Scientist: The surface our minibinder covers is a beta sheet and an adjoining helix on the ribonuclease P protein component of an unclassified Demequina.

Target: MRRGSRSGRKTMVVYVERTGDASSIAGFAVSRAVGVAVVRNRVKRRLRAIAAELLPTLPAGTHLVVRALPPAAGSSYETLRRDLRDAASSALRKASL

Starting binder: MSEKEREFIREFDRLIEEVNREGGTIENLMEFVRLIRRARKNGISEEFIERLVREFNKRTPEYIELLFQ

Predicted complex (target, then binder):
């Protein structure tokens, strides 16, 4: 677990690593504590959209994992978007050092 | 099924055990992404990879979705 860097926000934990590959992978998972299936599916769809927007803007070969936390269920799309972007940026700065 | 696929399945099964023992930590989830990365670099088909994701979601309390760029 010491291959990358993590950063947490209210709604999620983000972990990144730089691989040297040409391509990038994003994975996003939603904790069962977030809610029932309907709620989790909504959070997943939002995270998918945000990740699709974000991943092309990151350095090539960035691998990103997002794990949604319970507050994600009640948070706005813009809060999720800000949290993911901010946590990914923070984690990337740490992975670079 | 090829020998490469068999090797990845063995690694996958060990990861599933870790995820279920440890509760699906962010590090467990990154280990799954690393496995998928290696599978893709070794020419494993996208269909096989999709099957691994479905099995992960069936056999653990987590639901993960992957996006590739």
């Amino acid at each position: 677990m010491r291959r990358g860097s993590r950063s947490g926000r209210k709604t999620m934990v983000v972990y990144v690593e730089r691989t040297g590959d040409a391509s990038s992978i994003a994975g996003f998972a939603v904790s069962r504590a977030v809610g029932v299936a309907v709620v989790r599916n909504r959070v997943k769809r939002r995270l998918r959209a945000i990740a699709a927007e974000l991943l092309p803007t990151l350095p090539a070969g960035t691998h990103l994992v997002v794990r949604a936390l319970p507050p994600a269920a009640g948070s706005s799309y813009e809060t999720l978007r800000r949290d993911l972007r901010d946590a990914a940026s923070s984690a990337l700065r740490k992975a670079s050092l | 099924m090829s020998e490469k696929e068999r090797e990845f399945i063995r690694e996958f099964d060990r990861l599933i055990e870790e995820v279920n023992r440890e509760g699906g930590t962010i590090e467990n989830l990154m280990e799954f992404v690393r496995l998928i990365r290696r599978a893709r670099k070794n020419g494993i088909s996208e269909e096989f990879i999709e099957r691994l994701v479905r099995e992960f979601n069936k056999r653990t309390p987590e639901y993960i979705e992957l996006l590739f760029q």

Colleague: The binder's second helix lies across that sheet, and its terminal strand pairs with the sheet's edge. These structures and binding effects, however plausible, are computed rather than measured.

Scientist: Does binding survive V33→M/Y63→F/L66→H intact?

Colleague: No, predicted binding weakens greatly. Binder M33 keeps valine's neighbours, but F63 leaves target K44 and H66 only grazes the sheet. Binder E27 also loses its salt bridge to target R6.

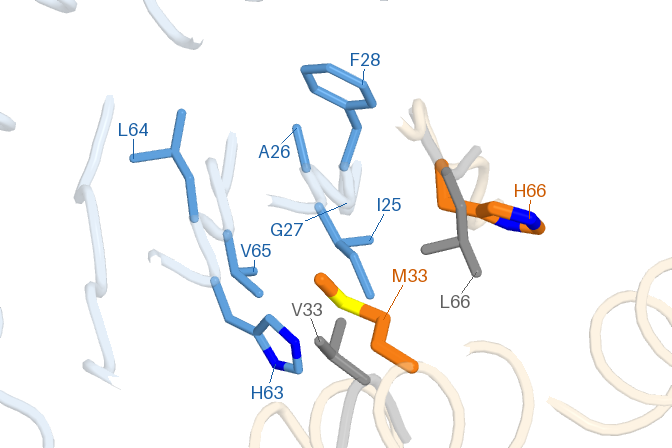
V33→M and L66→H near target I25, G27 and H63, with old side chains gray, new ones orange and target residues blue. Each close-up shows one of several predicted models, with close polar atoms joined by dashes; a bond that most other predictions lack is treated as absent in the text.

Scientist: Does E27→D/E65→M leave affinity intact?

Colleague: No, predicted affinity drops. The shorter aspartate no longer reaches target R6, and methionine gives up the salt bridge to target R48 and the backbone pairing with target F28. The pose shifts.

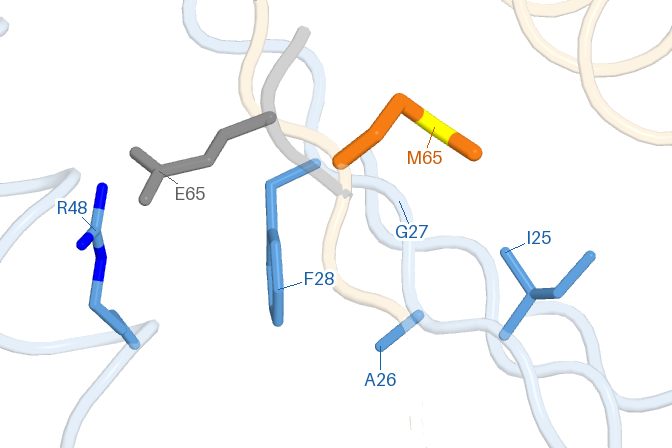
E65→M with target G27, F28 and R48.

Scientist: Gain, loss or no change from L29→R/R37→A/L67→R?

Colleague: A large predicted loss. Binder R29 brings positive charge close to target R67, and alanine cannot bridge to target D21. Arginine at binder 67 keeps its backbone bond but abandons leucine's nonpolar contacts with target A51 and A52.

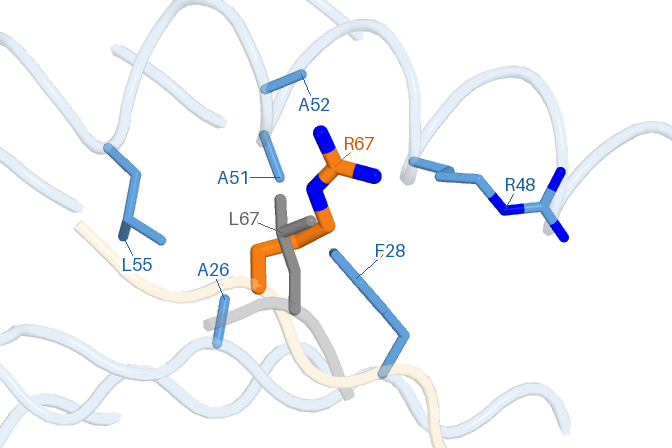
L67→R with target A26, A51 and A52.

Scientist: I'm curious whether R37→K/I64→F/L66→T leaves the target bound more firmly than the running best does.

Colleague: No, less firmly, the predictions say. Lysine keeps the charge but pairs with target E17 instead of D21. Binder F64 loses target G27, which T66 now touches.

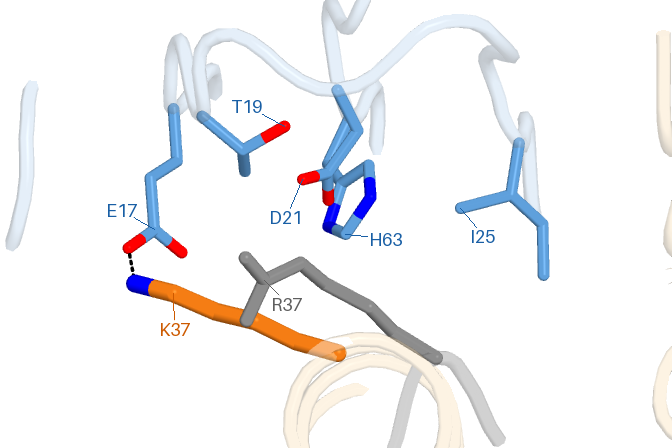
R37→K with target E17, T19, D21 and H63.

Scientist: Would E27→Q/P61→A likely compromise the binder's hold?

Colleague: Yes, severely, as modelled. Neutral glutamine loses the bridge to target R6. Binder A61 gains a backbone hydrogen bond to target K44, but the pose shifts, perhaps because proline had stiffened that loop.

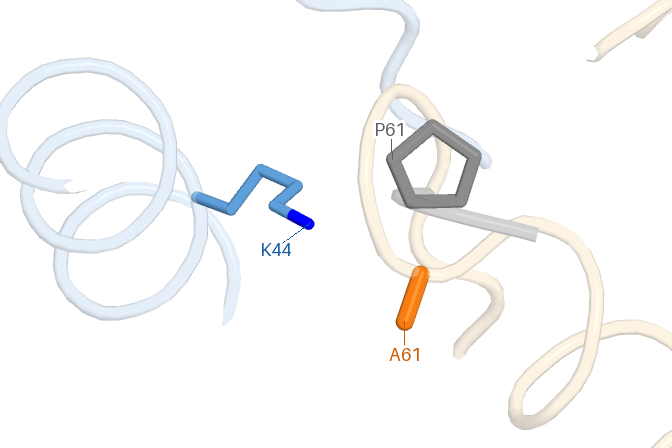
P61→A near target K44, with the old binder laid onto the new pose.

Scientist: Does binding survive M30→Y/R37→D?

Colleague: It is predicted to weaken. Tyrosine reaches target R2 but loses methionine's contacts with target E17 and H63. Aspartate faces target D21, probably turning attraction into repulsion.

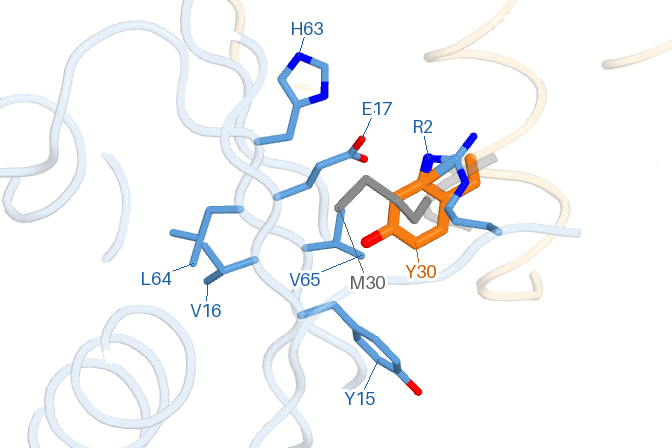
M30→Y with target R2, Y15, E17 and H63.

Scientist: Does I26→V/E62→L leave affinity intact?

Colleague: Predicted affinity actually increases, making this the running best. Valine stays against target V13, Y15 and V65, exchanging target R67 for R6. Leucine trades a salt bridge with target R67 for contact with target S31, so that bridge seems dispensable.

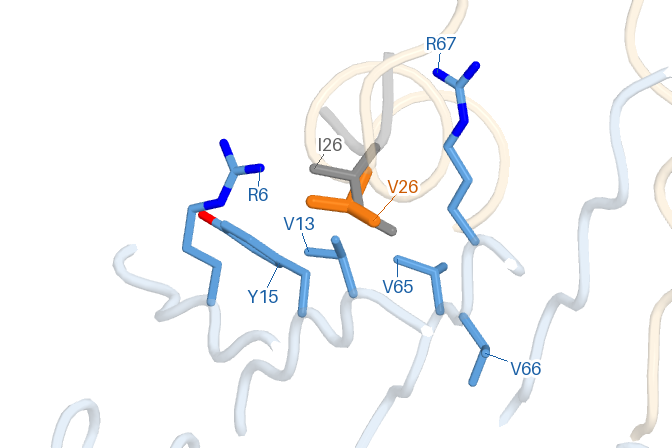
I26→V with target R6, V13, Y15 and V65.

Scientist: Gain, loss or no change from G23→L/L67→K?

Colleague: A large computed loss, with a shifted pose. Binder 23 loses its backbone bond to target R67. Lysine leaves target F28, A51 and A52, a patch that seems unsuited to charge, and its backbone partner slips from target A26 to S24.

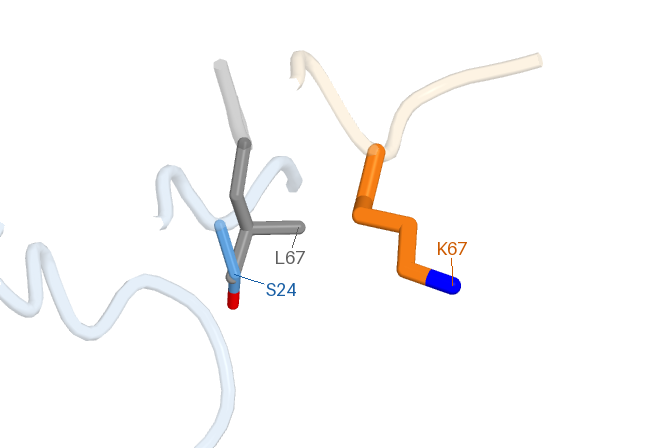
L67→K near target S24, with the old binder laid onto the new pose.

Scientist: Does R37→I/K41→Q leave the target bound more firmly?

Colleague: No, less firmly in the prediction. Isoleucine rests against target I25 and H63, but neither new residue can form a salt bridge, so target D21 loses its positive partners.

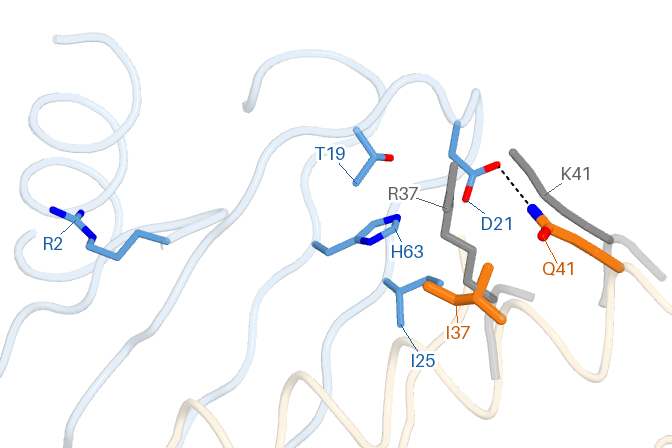
R37→I and K41→Q with target D21, I25 and H63.

Scientist: Would V26→Y/V33→L/Y63→M compromise the hold?

Colleague: Yes, a much weaker hold is expected. Bulky Y26 exchanges target V65 for R67, and neighbouring binder E27 loses target R6 and Y15. Binder L33 keeps valine's contacts, while M63 adds target R40 and N41 without offering them a charge.

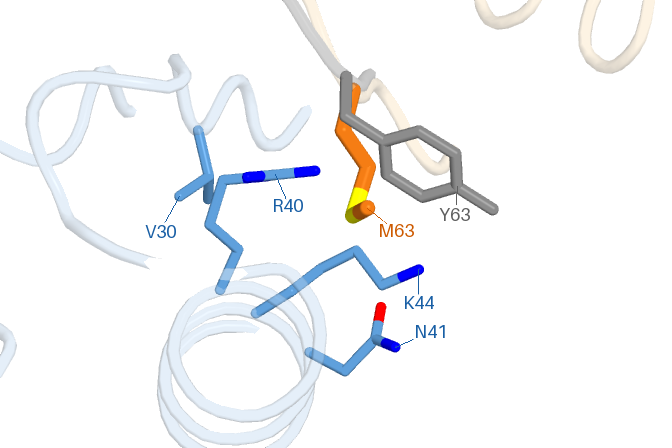
Y63→M with target V30, R40, N41 and K44.

Scientist: Does binding survive R34→H/R40→L/E65→F intact?

Colleague: Yes, it is predicted to stay about the same, and the running best stands. Histidine hydrogen-bonds to target E17 in place of a salt bridge, and binder L40 makes no lasting contact. Phenylalanine lies against target F28, K44, L47 and R48, perhaps offsetting glutamate's lost bridge.

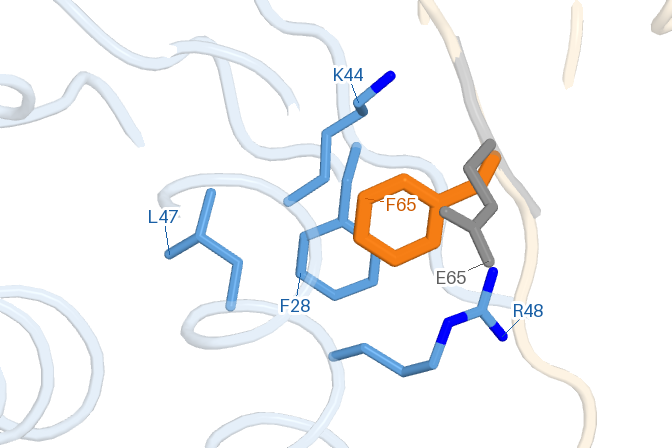
E65→F with target F28, K44, L47 and R48.

Scientist: Does L66→F/F68→Y leave affinity intact?

Colleague: Predicted affinity rises, and both edits carry forward. Leucine only brushed the sheet, whereas phenylalanine settles on target G27, where the lack of a side chain plausibly leaves room for a ring. Tyrosine keeps the contact with target I25.

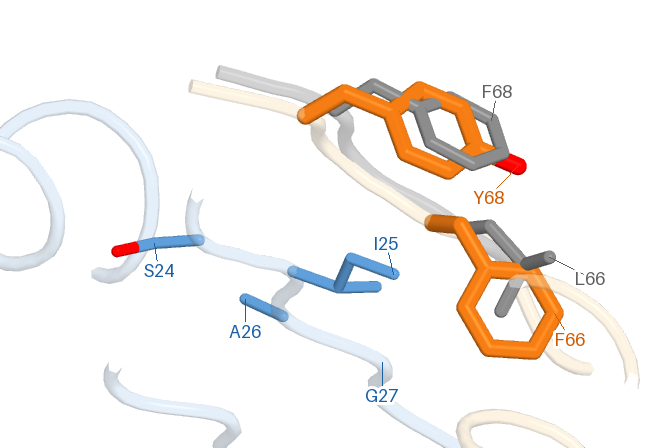
L66→F and F68→Y with target I25, A26 and G27.

Scientist: Gain, loss or no change from V33→A/P61→D/L67→V?

Colleague: Essentially no predicted change, so the running best stays. Alanine loosens contact with target I25 and H63, while aspartate adds a bridge to target R32. Valine touches less than leucine but retains target A52 and the backbone bond to target A26.

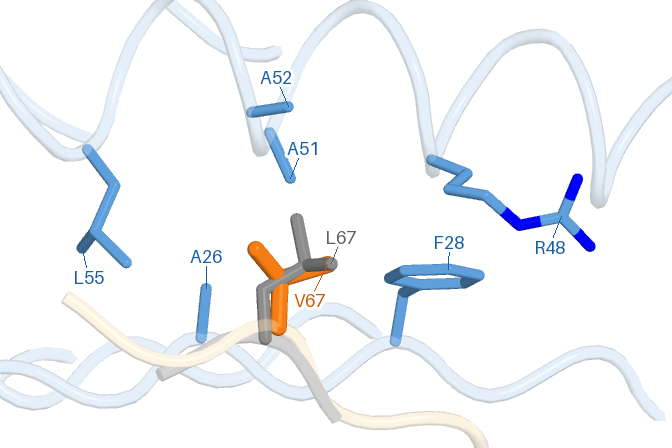
L67→V with target A26, F28, A51 and A52.

Scientist: Is the target bound more firmly with V26→I/M30→F?

Colleague: No, far less firmly, as computed. Isoleucine loses target V13. Methionine spanned target Y15 through E17 and H63 through V65, but phenylalanine keeps only V65, suggesting a rigid ring fits poorly here.

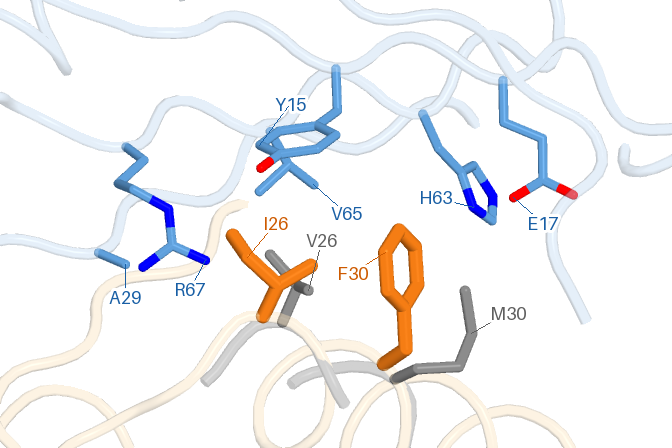
V26→I and M30→F near target Y15 and V65, with the old binder laid onto the new pose.

Scientist: Would M30→L/R37→L compromise the hold?

Colleague: Yes, heavily, by prediction. Branched L30 keeps only target Y15 and V65, so being hydrophobic seems insufficient. Binder L37 touches target I25 and H63 but forfeits the bridge to target D21.

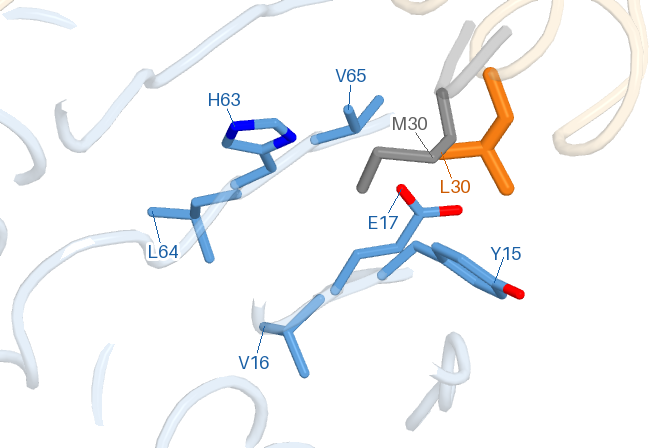
M30→L with target Y15, E17, H63 and V65.

Scientist: Does binding survive E46→P/Y63→E/E65→R intact?

Colleague: Yes, it is predicted to improve, giving a new running best. Binder E63 keeps its backbone pairing and bridges to target R40 and K44, which may outweigh binder R65 lying against like-charged target R48. Binder P46 has no stable target contact, and no edit can be credited alone.

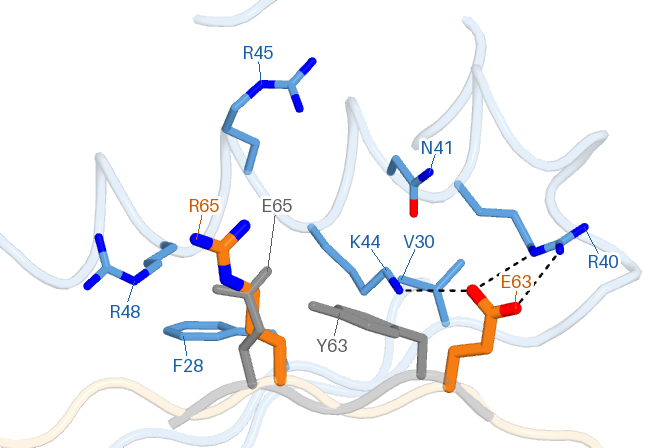
Y63→E and E65→R with target R40, K44 and R48.

Scientist: Does L29→M/E63→V/Y68→Q leave affinity intact?

Colleague: No, predicted affinity drops sharply, and the pose is too uncertain to read new contacts. Previously, binder L29 touched target A29 and V65, binder E63 bridged to target R40 and K44, and binder Y68 covered target I25.

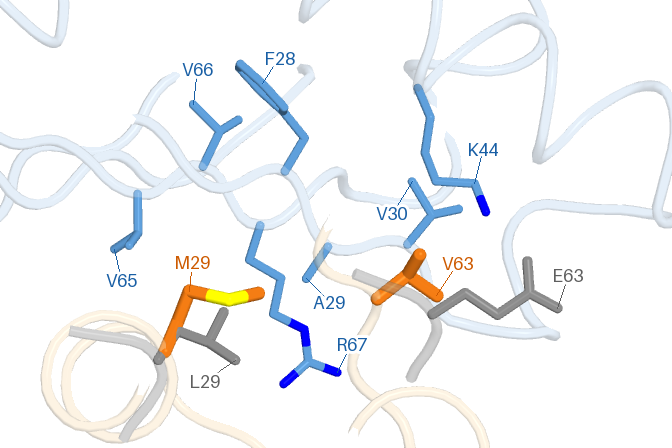
L29→M and E63→V near target A29, K44 and V65, with the variant laid onto the earlier design's pose.

Scientist: Gain, loss or no change from G24→D/E27→Q?

Colleague: A predicted loss. Aspartate adds a bridge to target R67, but binder G23 loses its backbone bond there. Glutamine keeps target Y15 while giving up the bridge to target R6.

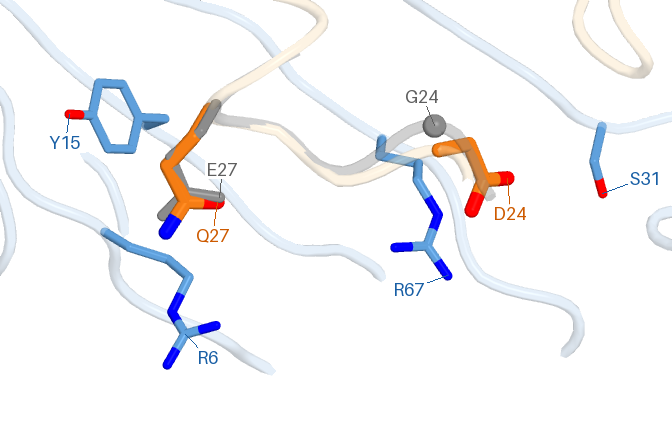
G24→D and E27→Q with target R6, Y15 and R67.

Scientist: Which design is best overall?

Colleague: The one carrying I26→V/E46→P/E62→L/Y63→E/E65→R/L66→F/F68→Y, with a confidently modelled interface and far better predicted binding than the start.

Its sequence is: MSEKEREFIREFDRLIEEVNREGGTVENLMEFVRLIRRARKNGISPEFIERLVREFNKRTPLEIRFLYQ

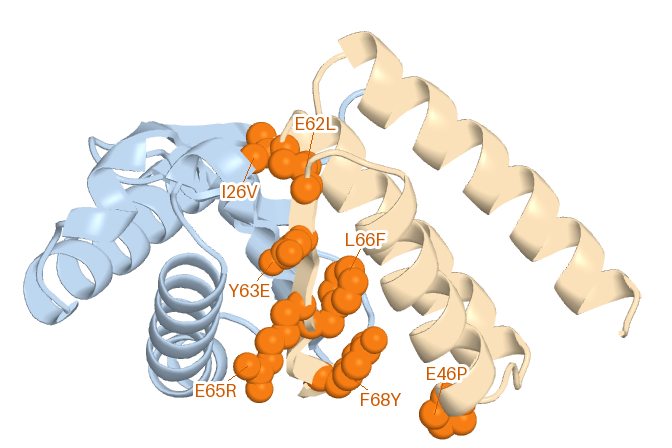
The final complex, target pale blue and binder pale orange, with side chains that differ from the start as orange spheres.

Scientist: What does this target want from a binder?

Colleague: Edits came in groups, so individual preferences are inferences. The predictions favor a strand whose backbone at 63, 65, 67 and 69 pairs with target V30, F28, A26 and S24. They favor glutamate at binder 63 facing target R40 and K44, aromatics at 66 and 68 over target G27 and I25, and leucine or perhaps valine at 67. Binder 65 need not be acidic.

On the binder's helix, they favor small nonpolar residues at 26 and 33, leucine at 29 and flexible methionine at 30 against the sheet. Around these sit binder E27 for target R6, and binder R37 and K41 for target D21. They disfavor replacing binder E27, M30 or R37, adding bulk at 26 or 33, and placing positive charge at binder 29 or 67.